Our target is anhydro-N-acetylmuramic acid kinase, from the Terrabacteria group.

Here is its sequence: MELITARTRMRPLEEGDLPGLREILQDPVAMTAYEHAFTEEEVQAWYRNQLRRYREEDGLGLLAVLDRKNGAFLGQAGLTWQSVEADRVLEIGYLFCRRHWHKGYATEAARALRAYAFETLGAGAVYSIIRDSNLASQAVARRNGMAPVRRFIKHYYNTDMPHDAWRITREEFEALPEAEK

And here is the starting minibinder: MDKEAVRKAKKALKVLEQKAEKYKGDGKVSSEFSKPAKALRKLLDSGNFTLDDLFKAFDENNVDDKMMISLLSQ

Here is the predicted structure of the unmutated complex.
Amino acid sequence: MELITARTRMRPLEEGDLPGLREILQDPVAMTAYEHAFTEEEVQAWYRNQLRRYREEDGLGLLAVLDRKNGAFLGQAGLTWQSVEADRVLEIGYLFCRRHWHKGYATEAARALRAYAFETLGAGAVYSIIRDSNLASQAVARRNGMAPVRRFIKHYYNTDMPHDAWRITREEFEALPEAEK
Amino acid sequence: MDKEAVRKAKKALKVLEQKAEKYKGDGKVSSEFSKPAKALRKLLDSGNFTLDDLFKAFDENNVDDKMMISLLSQ
Repeated sequence: MELITARTRMRPLEEGDLPGLREILQDPVAMTAYEHAFTEEEVQAWYRNQLRRYREEDGLGLLAVLDRKNGAFLGQAGLTWQSVEADRVLEIGYLFCRRHWHKGYATEAARALRAYAFETLGAGAVYSIIRDSNLASQAVARRNGMAPVRRFIKHYYNTDMPHDAWRITREEFEALPEAEK
Repeated sequence: MDKEAVRKAKKALKVLEQKAEKYKGDGKVSSEFSKPAKALRKLLDSGNFTLDDLFKAFDENNVDDKMMISLLSQ
């Protein structure tokens, strides 16, 4: 699967993307919200789990996000199944290299994944599950036409963290102005 | 044998069991931990698995990516 946006190309992760994955997953600052920077073995397992998702979960998984003109690795973004309490939901998720933050890449990728979910996968809704303290991701969700529809507590190892499930339905997506699709 | 996978699974299992016990008065919350704990016990009992198997077990047992990362932080 390949998605093209104004500035990016998104494709399945390949072994050549591992240096870019390390830049994100082994960066303690980028991974501060998760309180864990990955070991090399965990980076490899993360990568292979995306390959498994491509095979076993209808082509879902995090894609490499590349600069369309020069092929530079910007980050990873994709559609995956995640959990809101007992419910399985289709989520737009992303992690970008810190040096590429604040350039609108997350919004650009999220819009393309939203369109793919509704137009190709036939999804009824797509979600982003976001900590209440993560204002940047909330802003991306808002720009992507989502609204918070359910608050819940995620019970992490060290603490309980309020999250909101942000959602846009297919009906809401179809009602958006063309320029926002 | 993947010694890192076994170490991570044992530590994650301990955390999951402690959380399941902590929330035993709330069946919904307790089951978020006891379900993946059961899967990890099966992996450990198998005696031969990899980090790939551990990631798959988390994914298949409704441990989302953020919780998985938290459990690996041991």

All structures and outcomes are computed, not measured, with each effect drawn from comparing predicted interfaces.

With the starting binder as our reference, the first mutant changes Asp52 to Lys and Asp64 to Phe. These aspartates form salt bridges with the target's Arg48 and Lys154, respectively. My guess, from the prediction, is that the pair leaves binding about unchanged, so the reference stays. The binder adopts a different pose, with Phe64 against the target's Trp101, so we learn little about what the original bridges are worth.

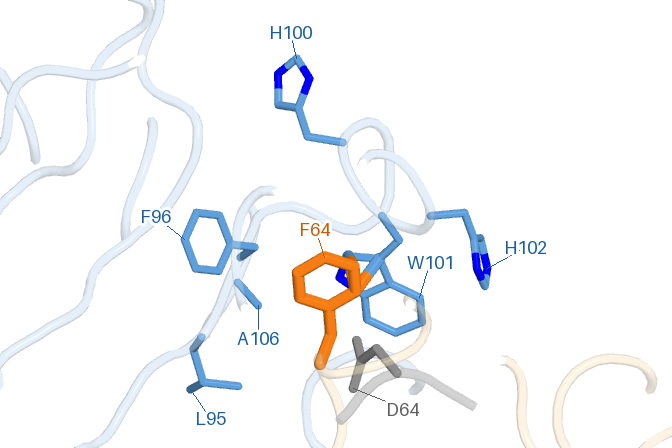
Asp64 to Phe near the target's Phe96 and Trp101, with the old binder overlaid on the new pose, the old side chain gray, the new one orange and target residues blue. The close-ups each come from a single predicted structure, whose polar contacts are dashed; some don't hold up in repeat predictions, and the text doesn't count them.

Next, in helix 3, we take Asp52 to Trp and Asp59 to His. Asp52 pairs with the target's Arg48, and Asp59 with its Arg52 and Arg53. Placed in the reference, these mutations shift predicted binding unfavorably. The mutant has no reliable pose, perhaps because it gives up two negative charges facing an arginine-rich helix.

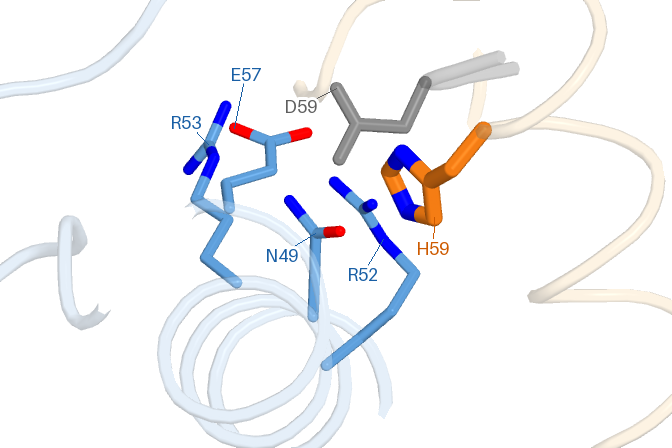
Asp59 to His, beside the target's Asn49, Arg52, Arg53 and Glu57.

In helix 4, consider Asp65 to Lys with Ile69 to Phe. Asp65 bridges to the target's Arg53 and hydrogen-bonds to its Gln82, while Ile69 rests against the target's Tyr34, His36 and Phe38. According to the prediction, this makes the binder far worse at holding the target. Its placement becomes uncertain. The arginine could repel lysine, or phenylalanine could crowd its aromatic neighbors.

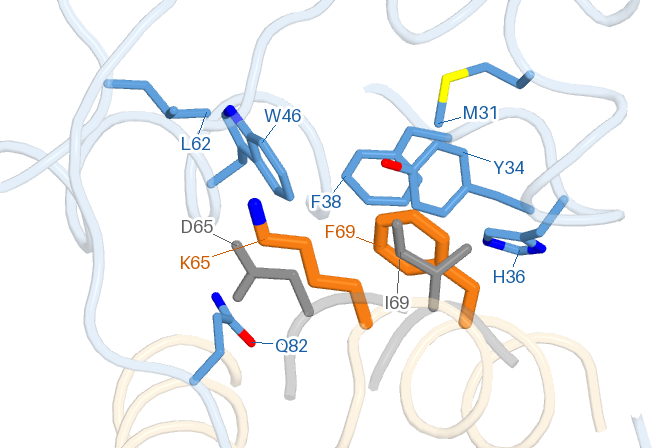
Ile69 to Phe and Asp65 to Lys, with the target's Tyr34, His36, Phe38, Trp46 and Gln82.

What about Phe55 to Trp with Gln74 to Tyr? Phe55, in helix 3, lies against the target's Ala45, Trp46 and Asn49, while the terminal Gln74 has no consistent partner. I expect this pair to weaken binding. No dependable pose emerges, so contacts cannot tell us which larger side chain is responsible.

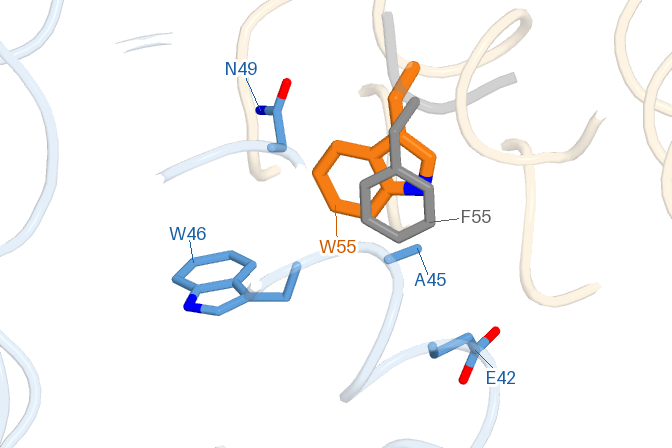
Phe55 to Trp, beside the target's Ala45, Trp46 and Asn49.

Now take Met67 to Phe and Ser73 to Ala, in helix 4, where they touch the target's Tyr156 and His36, respectively. Put into the reference, they shift computed binding favorably, and this mutant becomes our reference. Phe67 reaches the target's His155 as well as Tyr156, and Ala73 keeps the serine's contact. A ring plausibly suits that aromatic patch, though alanine may also help by favoring a helix.

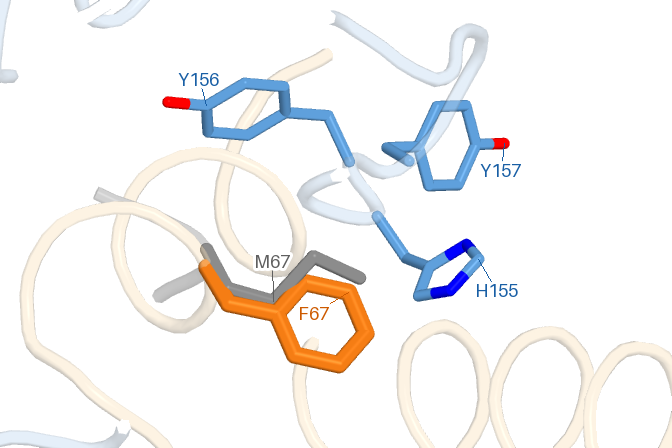
Met67 to Phe, with the target's His155, Tyr156 and Tyr157.

From there we try Asp59 to Phe and Gln74 to Tyr. Asp59 keeps its arginine partners and now hydrogen-bonds to the target's Asn49, while Gln74 only grazes the target's His36. The prediction says this binder holds the target less well. The pose shifts, with Phe59 against the target's Arg52, Glu57, Trp81 and Arg88, and Tyr74 against its Tyr157. That packing may not repay the salt bridges lost at binder positions 8, 19 and 59.

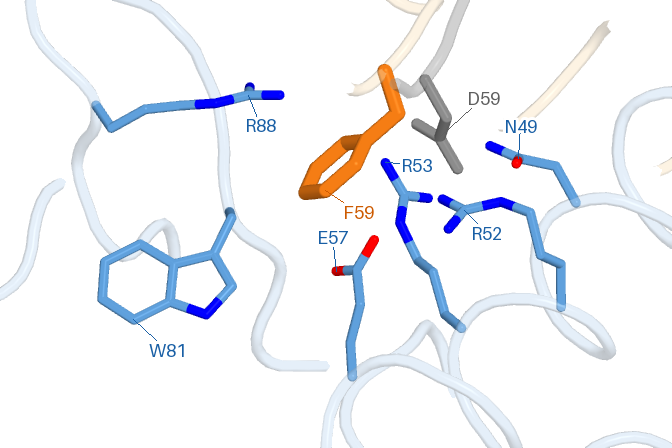
Asp59 to Phe, among the target's Arg52, Glu57, Trp81 and Arg88.

Another mutant combines Leu51 to Thr with Asp65 to Phe. Leu51, in helix 3, touches the target's Glu41, Glu42 and Ala45, and Asp65 engages its Trp46, Arg53 and Gln82. My guess, following the model, is that binding weakens greatly. There is no trustworthy pose, but phenylalanine cannot make aspartate's salt bridge, and threonine offers less nonpolar surface than leucine. Either could matter.

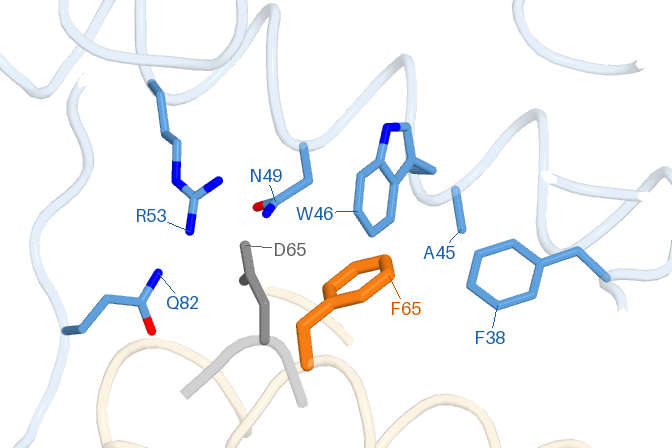
Asp65 to Phe, near the target's Trp46, Arg53 and Gln82.

Now pair Phe55 to Trp with Phe67 to Thr. The first ring sits on the target's Ala45, Trp46 and Asn49, the second on its His155 and Tyr156. In the reference, these mutations move predicted binding in an unfavorable direction. Trp55 keeps the old contacts and adds the target's Phe38, while Thr67 scarcely reaches its neighbors. Lost aromatic packing is a likely cause, although Trp55 has now appeared in two setbacks.

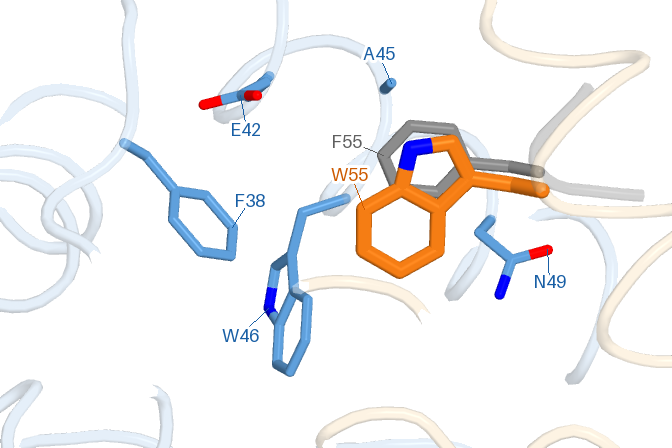
Phe55 to Trp, with the target's Phe38, Ala45, Trp46 and Asn49.

Here we change Phe33 to His and Leu72 to Arg. Phe33, in helix 2, leans on the target's His155, and Leu72, in helix 4, brushes its His36 and Glu42. By the prediction, the binder becomes much worse at holding on. Its pose is unresolved. I suspect that replacing two nonpolar residues with polar ones disturbs the interface or the binder's own fold.

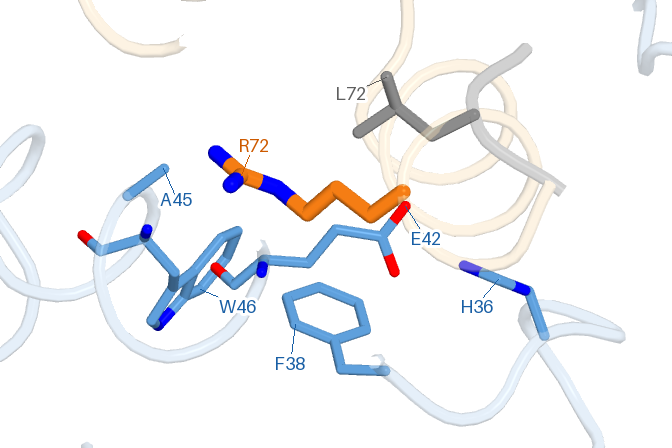
Leu72 to Arg, overlaid on the earlier pose near the target's His36, Phe38 and Glu42.

Then come Glu32 to Ser and Ala73 to Leu. Glu32, in helix 2, lightly touches the target's Glu85 and His155, while Ala73 sits against its His36. I expect much weaker binding from this pair. The model cannot place the binder with confidence, so it is only a conjecture that leucine needs more room than alanine has.

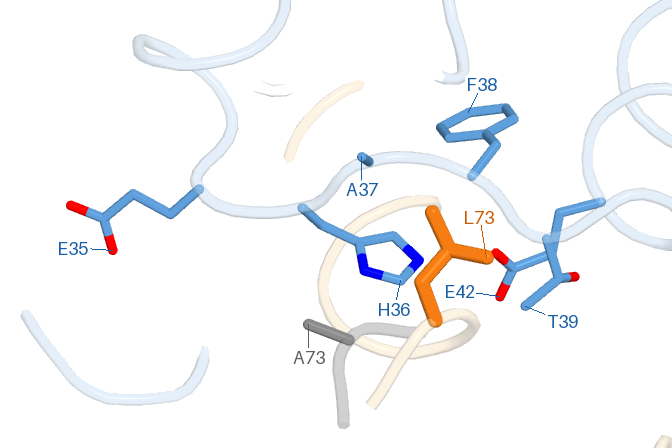
Ala73 to Leu, overlaid on the earlier pose beside the target's His36, Phe38 and Glu42.

Suppose we change Phe55 to Asn and Asp64 to His. Phe55 covers the patch around the target's Trp46, and Asp64, in the loop before helix 4, contacts its Gln82 and Lys154. Introduced into the reference, they shift modelled binding sharply for the worse. No convincing pose remains, possibly because a broad packing surface and a salt-bridging charge disappear together.

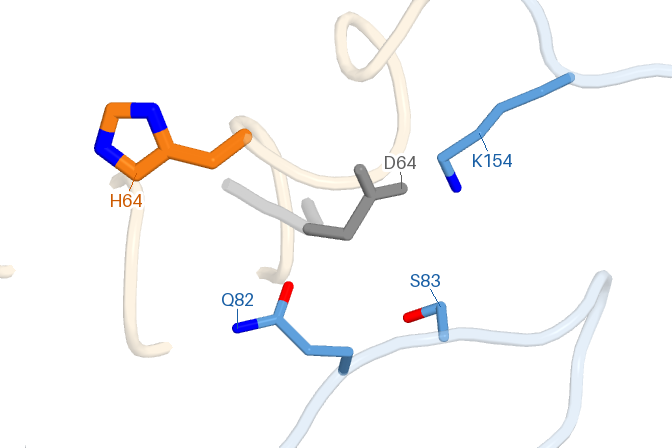
Asp64 to His, overlaid on the earlier pose by the target's Gln82, Ser83 and Lys154.

Next are Asp59 to Ser and Ile69 to Val. Asp59 bridges to the target's Arg52 and Arg53 but also lies near its negative Glu57. Ile69 touches the target's Tyr34, His36 and Phe38. According to the prediction, the binder holds the target better, so both mutations join the reference. The pose shifts: the backbone of Ser59 hydrogen-bonds to the target's Arg88, and Val69 nestles against its Phe38, Glu42, Ala45 and Trp46. The binder's Lys28 also gains a bridge to the target's Glu85. Smaller side chains may permit this reseating, but we cannot credit either alone.

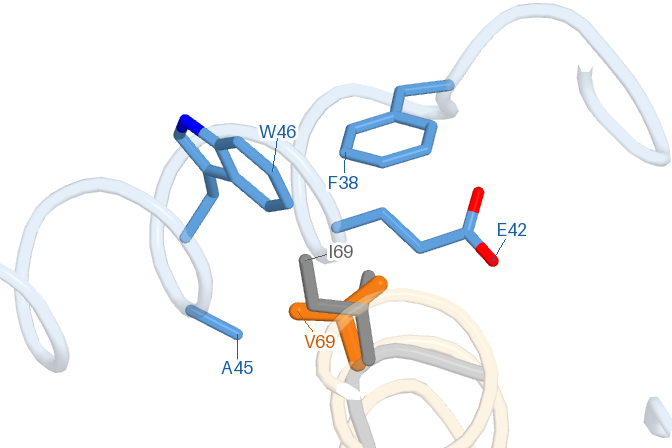
Ile69 to Val by the target's Phe38, Glu42, Ala45 and Trp46, with the old binder overlaid on the new pose.

On that background, take Ser31 to Glu and Lys66 to Phe. Ser31, in helix 2, has no regular target contact. Lys66, in helix 4, lies against the target's Tyr34, Trp46 and Tyr156, close to its like-charged Lys154. My reading of the prediction is that binding weakens considerably. The binder docks differently, with Phe66 on the target's Trp101 and Glu31 still unengaged. The lysine may help define the reference pose, though the contacts don't establish why.

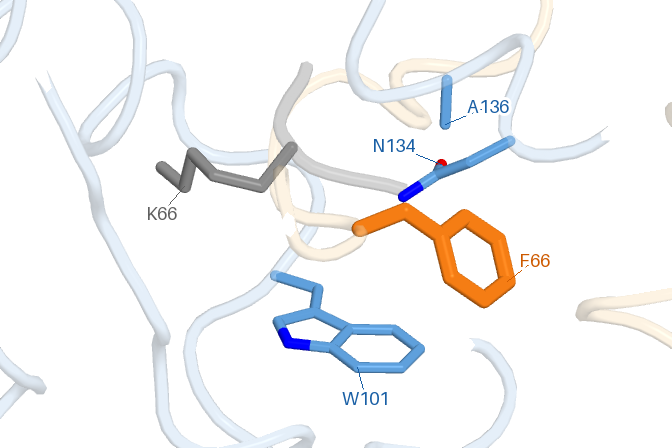
Lys66 to Phe near the target's Trp101, Asn134 and Ala136, with the old binder overlaid on the new pose.

Now consider Glu32 to His with Asp65 to Leu. Glu32 just skims the target's His155, while Asp65 bonds to its Arg53 and Gln82. Placed in the reference, the pair shifts predicted binding very unfavorably. His32 settles against the target's His155, and Leu65 against its Trp46 and Asn49, but the aspartate's polar bonds are gone, as is the bridge from the binder's Lys28. Packing seems a poor substitute for charge pairing here.

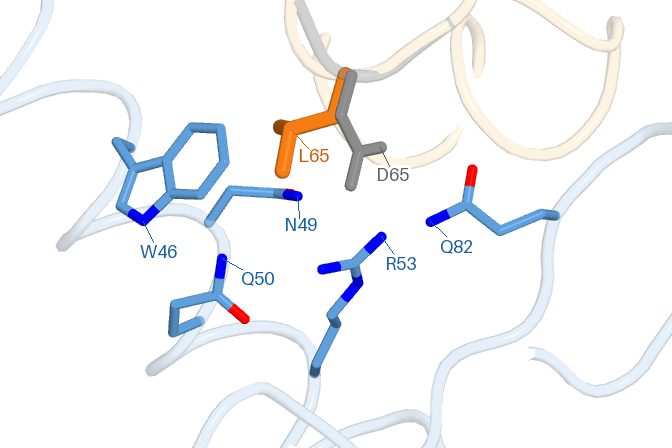
Asp65 to Leu, among the target's Trp46, Asn49, Arg53 and Gln82.

We turn to Asp26 to Asn and Leu51 to Glu. Asp26 is a loop residue without a steady target partner, and Leu51 now rests on the target's Arg48. The prediction makes this binder better at holding the target, and it becomes the reference. Asn26 remains unengaged, while Glu51 keeps the packing and adds a salt bridge to that arginine, which the binder's Asp52 gives up. Glutamate's combination of reach and charge probably helps, though its effect is not isolated.

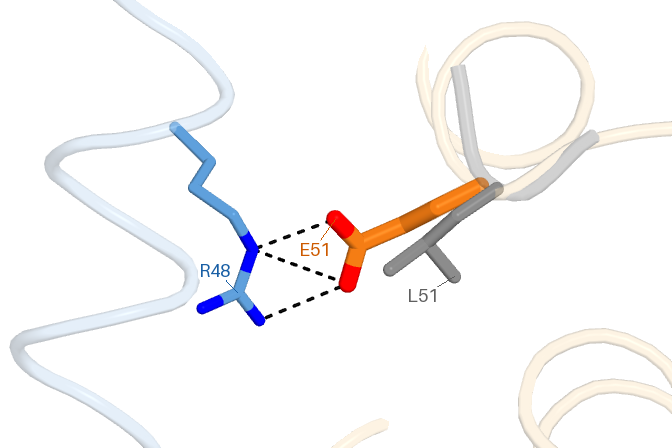
Leu51 to Glu, beside the target's Arg48.

Take Ser59 to Asp together with Ala73 to Met. Ser59 bonds through its backbone to the target's Arg88, and Ala73 now sits against the target's Glu41 and Glu42. I expect these mutations to weaken binding greatly, so the reference stays. In a different pose, Asp59 pairs with the target's Arg143 and Met73 touches its Lys154. The restored charge or the longer side chain may be incompatible with the previous fit.

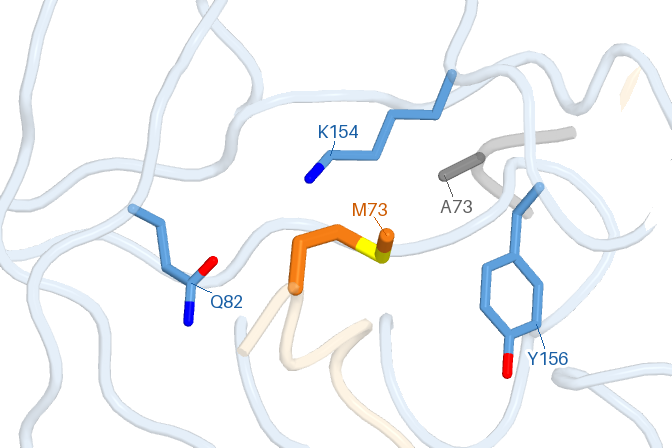
Ala73 to Met near the target's Gln82, Lys154 and Tyr156, with the old binder overlaid on the new pose.

The best design therefore carries Asp26 to Asn, Leu51 to Glu, Asp59 to Ser, Met67 to Phe, Ile69 to Val and Ser73 to Ala. It is predicted to bind far better than the start, with a confidently modelled interface.

Here is its sequence: MDKEAVRKAKKALKVLEQKAEKYKGNGKVSSEFSKPAKALRKLLDSGNFTEDDLFKAFSENNVDDKFMVSLLAQ

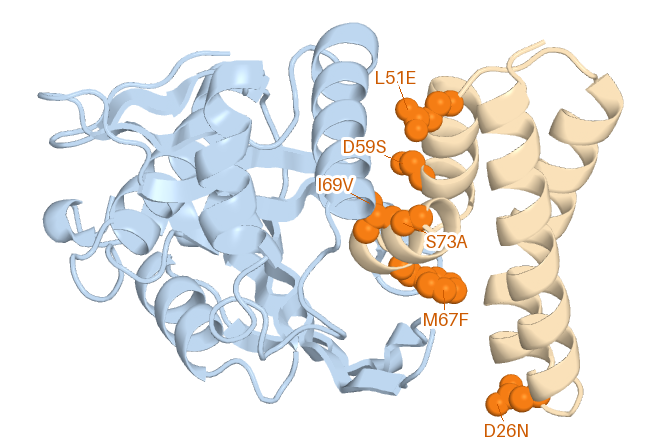
The whole final complex, with the target pale blue, the binder pale orange and side chains that differ from the start as orange spheres.

So what does this target want? Every mutation came with a partner, so these lessons are inferences. The predictions favor well-placed acids facing the target's arginines: the binder's Glu51 against Arg48, and especially its Asp65 against Arg53. Lysine, phenylalanine and leucine at position 65 each accompany a large predicted loss. Yet at binder position 59, near the target's Glu57, designs with serine fare better than those with aspartate, histidine or phenylalanine.

The predictions also favor phenylalanine at binder position 55, against the target helix bearing Ala45 and Asn49, and at 67, against the target's Tyr156 and Tyr157. They favor keeping the binder's Lys66 among the target's Tyr34, Phe38 and Trp46, and its Phe33 on the target's His155. Where helix 4 meets the target's Glu42, they favor small side chains, valine at 69 and alanine at 73. The changes to avoid are added bulk at those two positions, tryptophan or asparagine at 55, and trading the polar bonds of Asp65 for nonpolar contact.